# An antibody interface on a DUF2846 protein

A loop lysine stands out on the target, a DUF2846 domain-containing protein, because the starting antibody Fv surrounds its positive charge with acidic side chains. Nearby lie a short helix, a glycine-rich loop and several strand residues.

Target sequence: MKAFKLIALFAYLITGSFTAFSQTNAGQVYLIRSTGYTGSAVNYSFYIDDQLICKLKNKSFSIHDLGAGEHTLSVVSGGLSTGKKSPPLKIMVAEGKTNYVSVVSTQSGYANKITCQEITQNSAEPVLAKAKEKKDCLSK

Starting Fv: VH: QVQLQQPGAELVKPGASVKVSCKASGYIFTDVSMYWVKQRPGQGLEWIGRIDPDDGETNYNQKFKGKATLTVDKSSSTAYMQLSSLTSEDSAVYYCAIDFFINEIPEEYWGQGTSVTVSS VL: DIVMTQSQKFMSTSVGDRVSVTCKASQNIGKYLAWYQQKPGQSPKALIYSASNRFSGVPDRFTGSGSGTDFTLTISNVQSEDLAEYFCQQEYDEPYTFGAGTKLELK

Here is the predicted structure of the unmutated complex.
């Protein structure tokens, strides 16, 4: 009887410690979408490690806690189920550090290509000041 | 095959309300915000507002706050604009419109327009 | 709201001519400007986005230029099907306001 109570209490403490430890093992990634008028009506789908994490409107951003290590990011313009993801951007996430990733649009002929690009905090801050945070993303 | 289908005409009395539909097809309705435009002869084009069908978020031109109300029905892929307290100033053609990319090429689509006539 | 001014309400032209439609913004809007064509009884058709980029299927004779506050749509070698009304629209900030339009007519 006392052995079961001790095991249960130990499991509770281990679970609590793992939760706290898990929160400190993460880095943050800002996903930032602030594009021009072209495509401004379209939600962009952001993928981290090939999983759909968030759909962002123009002039919005989302914040994600990711485990330390390498991650891939890609983006696709919404509207069709057959849209192709951008080439993946590799980023290195460090515990307690923050990465900022933005969408870049380039035109070639009639095409308007979008990709993810890592930017500095100094470059991100003016954009974030004018953007809305989306807090109800599809992230895990 | 992207289409925005609107009724052709609505005849309404002053002081009443009218609800203009825009039925979308050929794309993922919840991925693309829809905007509405008013056109009176000799008055040009006026941007009314937009609605995001994903979460129902709207933004209105201040001129149309209290006049226009934008809603969506996700299950029928249909957007609606309700105009209230109609006056002769509301007689116009009303368009729904979207833009997005097909194969990375920007495309813009407009409904054919609904002619609203306010007459006593 | 950002006011878009098209100072010419009407312009007369002939097939083969070169015409320029102007649009002025009440503030700096960078390159965030679109041009539309509208024929009687039809919806507006987008021609140009971001001041100078043609939509697919728009003939090369349509050229957009300008930035900041002053913008121009140039139609070289005017064709009979180009006789329409032309509107600018700023794409900088909501509400996305339009110019009053310029109607291109035959002499």
């Amino acid at each position: 009887m006392k052995a079961f109570k001790l095991i249960a209490l130990f499991a509770y403490l281990i679970t609590g410690s793992f939760t706290a430890f898990s929160q400190t093992n993460a880095g943050q990634v800002y996903l930032i979408r602030s594009t021009g008028y072209t495509g401004s009506a379209v939600n962009y789908s952001f993928y981290i490690d090939d999983q759909l994490i968030c759909k962002l409107k123009n002039k919005s951003f989302s914040i994600h806690d990711l485990g330390a290590g390498e991650h891939t990011l890609s983006v696709v313009s919404g509207g069709l189920s057959t849209g192709k993801k951008s080439p993946p951007l590799k980023i290195m996430v460090a515990e307690g550090k923050t990465n900022y990733v933005s969408v870049v649009s380039t035109q070639s002929g009639y095409a308007n290509k979008i990709t993810c690009q890592e930017i500095t905090q100094n470059s991100a801050e003016p954009v974030l000041a004018k953007a809305k945070e989306k807090k109800d993303c599809l992230s895990k | 095959q992207v289409q925005l289908q609107q009724p052709g005409a609505e005849l309404v009395k002053p002081g009443a309300s009218v609800k203009v539909s825009c039925k979308a097809s050929g794309y993922i309705f919840t991925d693309v915000s829809m905007y509405w435009v008013k056109q009176r002869p000799g008055q040009g084009l006026e941007w009314i507002g937009r609605i995001d069908p994903d979460d129902g978020e709207t933004n209105y031109n201040q001129k149309f706050k209290g006049k226009a109300t934008l809603t969506v029905d996700k299950s029928s892929s249909t957007a609606y604009m309700q105009l209230s307290s109609l006056t002769s100033e509301d007689s116009a053609v009303y368009y729904c419109a979207i833009d997005f990319f097909i194969n990375e090429i920007p495309e813009e689509y407009w409904g054919q327009g609904t002619s609203v006539t306010v007459s006593s | 709201d950002i006011v878009m001014t098209q100072s010419q309400k009407f312009m007369s032209t002939s097939v083969g001519d070169r015409v320029s439609v102007t649009c002025k913004a009440s503030q700096n809007i960078g390159k965030y400007l679109a041009w539309y064509q509208q024929k009687p009884g039809q919806s507006p058709k987008a021609l140009i986005y971001s001041a100078s980029n043609r939509f697919s299927g728009v003939p090369d004779r349509f050229t957009g230029s300008g930035s900041g506050t002053d913008f121009t749509l140039t139609i070289s070698n005017v064709q009979s099907e180009d006789l329409a009304e032309y509107f600018c629209q700023q794409e900088y900030d909501e509400p996305y306001t339009f110019g009053a339009g310029t109607k291109l007519e035959l002499k």

All structures and binding effects described here come from computation, not experiment. Numbering runs sequentially along each chain rather than following an antibody scheme, which makes the target lysine K57. Each design is built on the best so far, called the parent, and compared with it.

## The glycine-rich loop and the helix

The heavy-chain F100Q + I102V + light-chain E91W variant shows poorer predicted binding. Heavy-chain F100 rests against target V42, G79 and L80, whereas glutamine only grazes V42 and G79. Heavy-chain V102 still reaches target L80, but light-chain W91 gives up the packing on target Y37. A polar amide may suit the apolar patch poorly, although no mutation is tested alone. The parent stays.

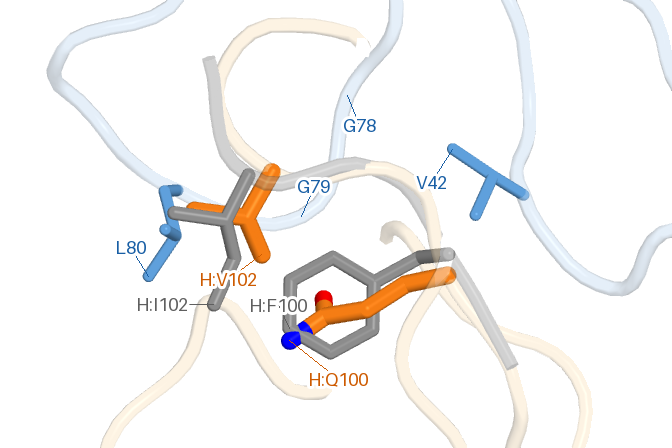
Heavy-chain F100Q + I102V, with old side chains gray, new ones orange, and target V42, G78, G79 and L80 blue. Here and below, any dashes link polar atoms that lie close in one sampled model; the description keeps to bonds found in a majority of the models.

Against the parent, heavy-chain D31K + V32Y is predicted to bind far more weakly. Heavy-chain D31 forms a salt bridge with target K55 and hydrogen-bonds to the backbones of target N43 and G79, while heavy-chain V32 touches target A41. The variant cannot be placed reliably. Lysine plausibly repels target K55, and tyrosine may crowd the helix. Neither is kept.

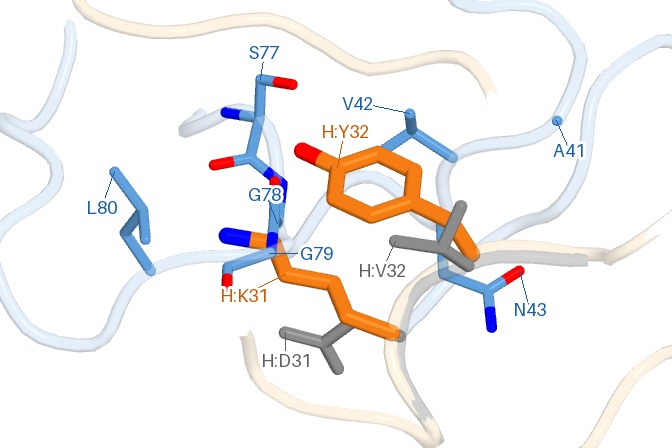
Heavy-chain D31K + V32Y laid onto the parent's pose, near target A41, V42, N43 and G79.

Heavy-chain D99I + light-chain Y49R makes a better predicted binder. At heavy-chain 99, both side chains only skim target A41 and V42. Light-chain R49 loses the tyrosine's packing on target T38 and its hydrogen bond to target Q107. The contacts do not explain the gain, though removing a carboxylate from beside an uncharged surface may lower the cost of shedding water. This design becomes the parent.

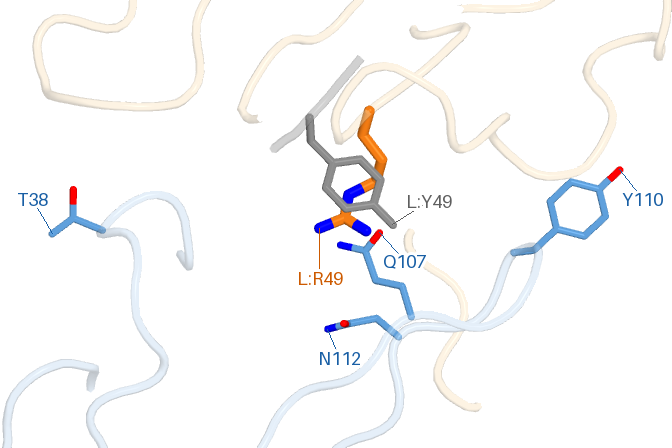
Light-chain Y49R beside target T38, Q107, Y110 and N112.

For heavy-chain D31N + V32L + light-chain Y92S, the computed change in binding is a large decrease. No dependable pose emerges. Asparagine resembles aspartate in shape but cannot form the salt bridge to target K55. Leucine adds bulk next door, and serine removes the light-chain ring that lies against target Y37. Any of these could contribute, and all are discarded.

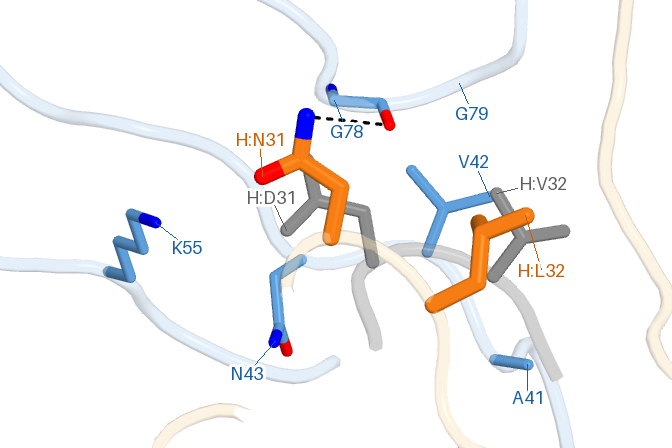
Heavy-chain D31N + V32L beside target A41, N43, K55 and G79.

## Around target K57 and K55

The heavy-chain D52Y variant shows better predicted binding. The aspartate's salt bridge to target K57 gives way to tyrosine packing on target K57 and A41, and heavy-chain D54 gains a salt bridge to target K134. Lysine has a hydrocarbon stem as well as a charged tip, so with other acids nearby, a ring probably offers more than another carboxylate. The mutation is carried forward.

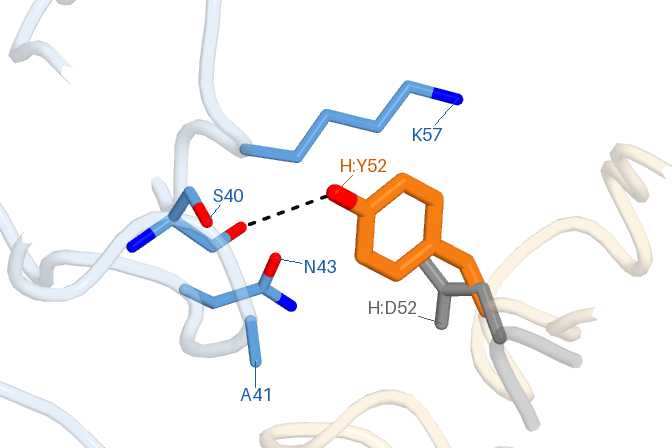
Heavy-chain D52Y beside target S40, A41, N43 and K57.

Compared with this parent, heavy-chain D31P + light-chain N53S is modelled as far weaker. Its bound position is uncertain. Proline removes the charge facing target K55 and may distort the backbone that pairs with target N43. Serine may also be too short to preserve the hydrogen bond from light-chain N53 to target Q107. The parent stands.

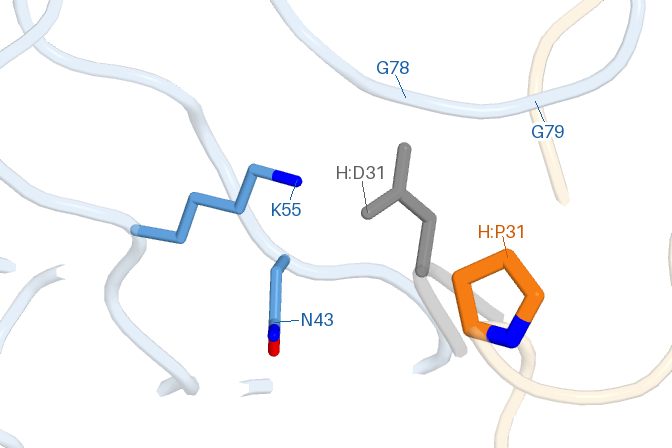
Heavy-chain D31P beside target N43, K55, G78 and G79.

Heavy-chain D31L + I105V + light-chain Y32M gives a much worse predicted binder, again without a trustworthy pose. Leucine cannot reproduce the aspartate's polar side-chain contacts. In the parent, heavy-chain I105 leans on target Y110 and A111, and light-chain Y32 on target Y37, so lost packing could add to the damage. The design is dropped.

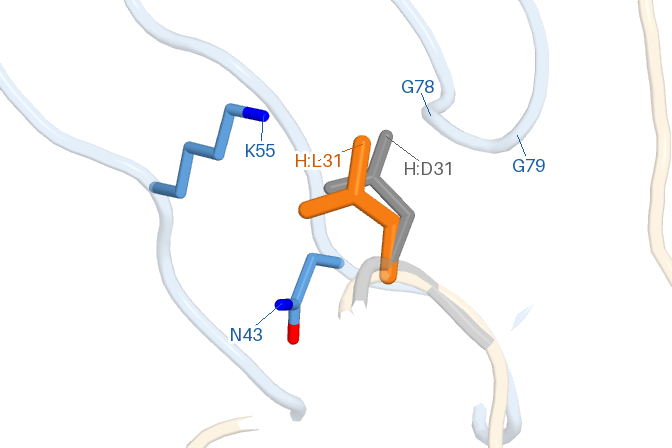
Heavy-chain D31L laid onto the parent's pose, near target N43, K55, G78 and G79.

## The surface from target A41 to L80

With heavy-chain S33N + F100L, predicted binding increases. Heavy-chain N33 keeps the backbone pairing with target A41 and adds a hydrogen bond to the backbone of target S40. Heavy-chain L100 surrenders most of the phenylalanine's packing, but heavy-chain D31, V32 and I99 gain contacts with target N43, V42 and A41, respectively. The pair may seat the antibody more snugly on the helix, and both mutations enter the parent.

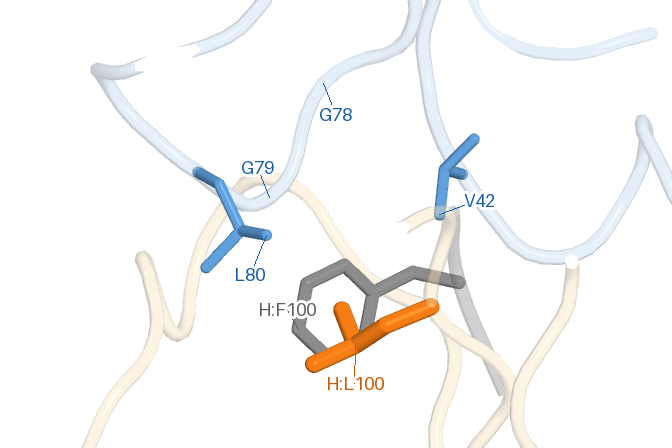
Heavy-chain F100L beside target V42, G78, G79 and L80.

The heavy-chain I102L variant shows essentially unchanged binding in the prediction. Both isomers pack against target L80, suggesting that this hydrophobic contact is insensitive to where the side chain branches. The parent keeps isoleucine.

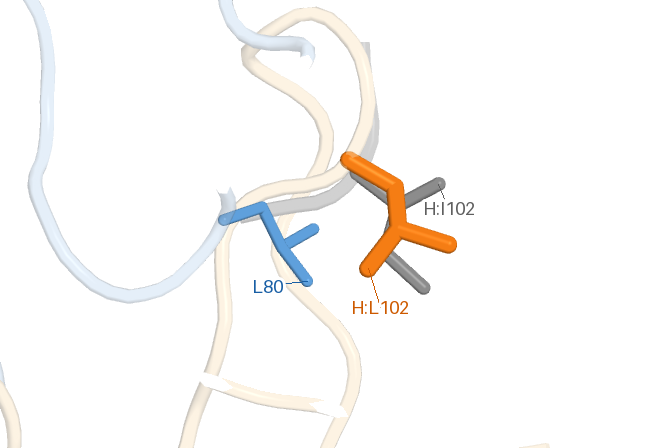
Heavy-chain I102L beside target L80.

Relative to the parent, heavy-chain Y52N + light-chain N53H is computed to be weaker. Heavy-chain Y52 now hydrogen-bonds to target N43 and packs against target N43 and K57, which asparagine scarcely reaches. Light-chain H53 still touches target Q107 but loses the hydrogen bond. The recently gained hydrogen bonds of heavy-chain D31 and N33 also disappear. Either mutation could be responsible, and neither is retained.

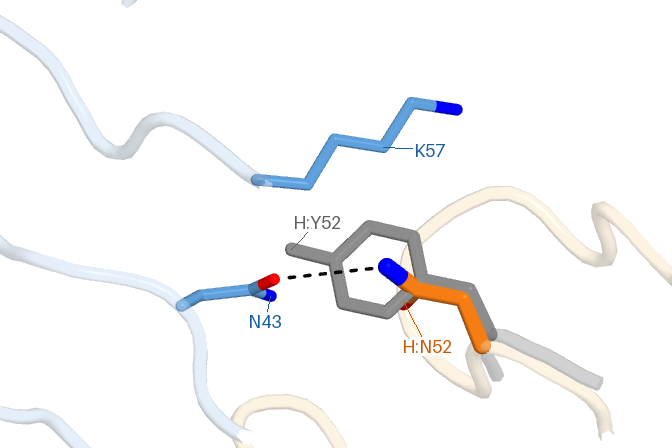
Heavy-chain Y52N beside target N43 and K57.

Heavy-chain Y27R + Y52I + I99V yields a far worse predicted binder. With no reliable pose, only the parent offers clues. Arginine brings charge near target G79 and L80, isoleucine lacks the ring and hydroxyl presented to target N43, and valine shortens the reach toward target A41. These effects cannot be separated, and the parent remains.

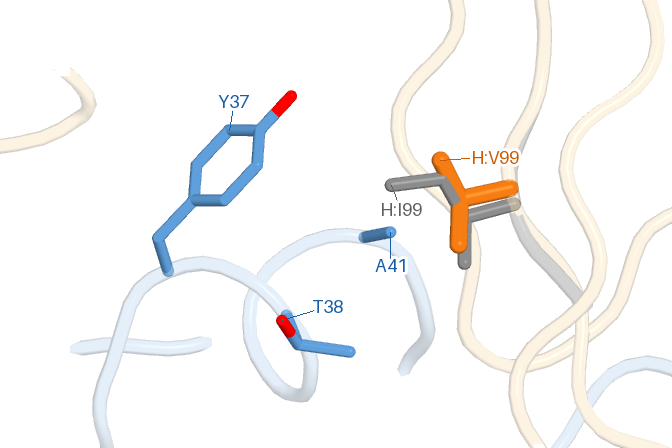
Heavy-chain I99V laid onto the parent's pose, near target Y37, T38 and A41.

## Target Y37 and the strand at N112

For heavy-chain E108D, the computed change in binding is negligible. Neither acid holds a steady contact with the target, which probably explains the tolerance. Light-chain R54 gains packing on target Y110 without evident benefit, and the mutation is left behind.

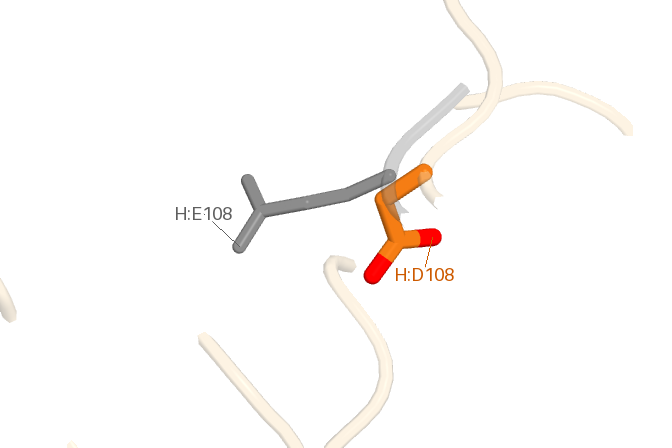
Heavy-chain E108D, with no target residue close enough to draw.

The light-chain Y96F variant shows about the same predicted binding. Either ring lies against target Y37, so the hydroxyl appears dispensable. Elsewhere, light-chain D93 gains a hydrogen bond to that tyrosine, light-chain E91 stops packing on it, and heavy-chain E104 loses its salt bridge to target K113. The parent is unchanged.

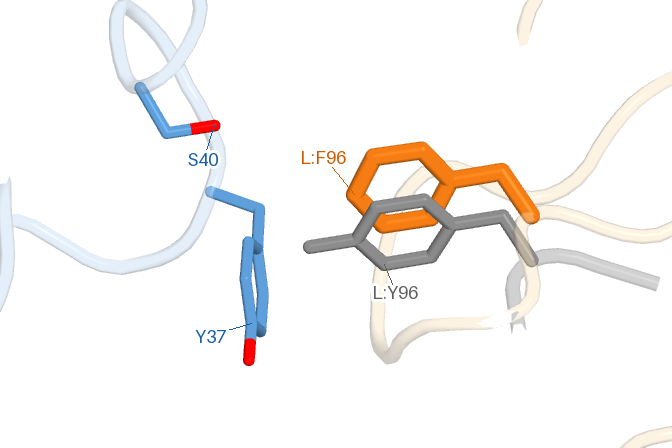
Light-chain Y96F beside target Y37 and S40.

Set against the parent, heavy-chain E104D + P106Y is expected to bind more weakly. Heavy-chain D104 preserves the backbone pairing with target N112 and the salt bridge to target K113. Heavy-chain Y106 packs on target T38, whereas proline only brushes target Y110. Heavy-chain I105 loses its packing on target A111, perhaps because the loop shifts, but the contacts offer no clear explanation. Both mutations are set aside.

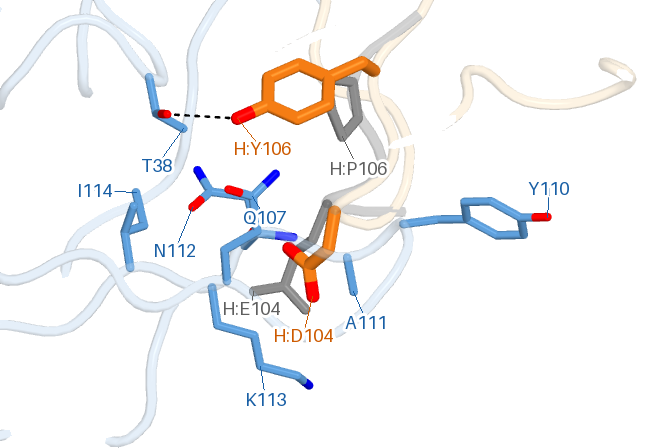
Heavy-chain E104D + P106Y beside target T38, Y110, A111, N112 and K113.

Heavy-chain E107T + light-chain E91Q + Y92K produces a better predicted binder. Light-chain Q91 packs on target Y37 as glutamate does, and the other mutated positions make no lasting contact before or after. Light-chain Y32 and S56 gain packing on target G36 and Y110, respectively. A neutral amide may be easier to bury, or reduced negative charge may help generally. All three mutations are adopted.

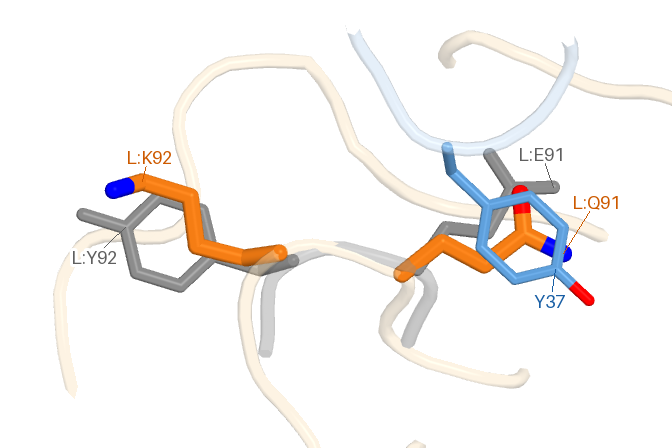
Light-chain E91Q + Y92K beside target Y37.

## The whole interface

This last design is the best overall, with a confidently modelled interface and far better predicted binding than the start. It carries heavy-chain S33N + D52Y + D99I + F100L + E107T and light-chain Y49R + E91Q + Y92K.

Final Fv: VH: QVQLQQPGAELVKPGASVKVSCKASGYIFTDVNMYWVKQRPGQGLEWIGRIYPDDGETNYNQKFKGKATLTVDKSSSTAYMQLSSLTSEDSAVYYCAIILFINEIPTEYWGQGTSVTVSS VL: DIVMTQSQKFMSTSVGDRVSVTCKASQNIGKYLAWYQQKPGQSPKALIRSASNRFSGVPDRFTGSGSGTDFTLTISNVQSEDLAEYFCQQQKDEPYTFGAGTKLELK

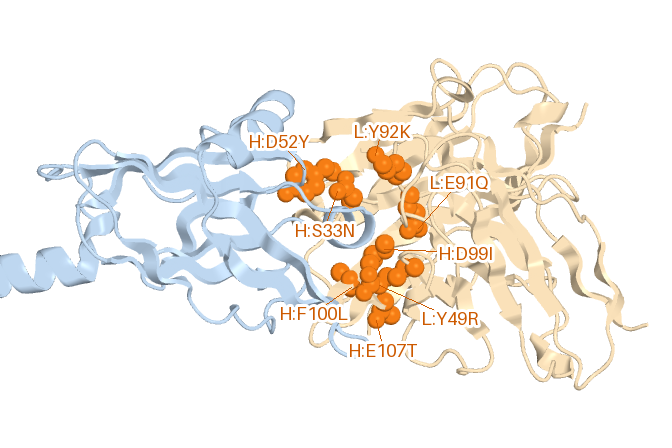
The final complex, with the target pale blue, the antibody pale orange and side chains that differ from the start as orange spheres.

The predictions favor aspartate at heavy-chain 31, where it engages target N43, K55 and G79. Every design that replaces it fares far worse, although each also carries other mutations. The clearest single preference is tyrosine over aspartate at heavy-chain 52, packing on target N43 and K57 while heavy-chain D55 and E57 supply the salt bridges.

Along the helix and glycine-rich loop, the favored combination is a hydrogen-bonding asparagine at heavy-chain 33 with hydrophobic heavy-chain I28, I99, L100 and F101. On the strands, heavy-chain E104 holds target N112 and K113, and light-chain R49 and N53 hydrogen-bond to target Q107. Target Y37 is met by a neutral light-chain Q91 and an aromatic ring at light-chain 96.

On the evidence of combined mutations, the predictions discourage losing the charge at heavy-chain 31, enlarging heavy-chain V32, trading heavy-chain Y52 for a smaller residue, making heavy-chain 100 polar, or reshaping heavy-chain 104 and 106 together.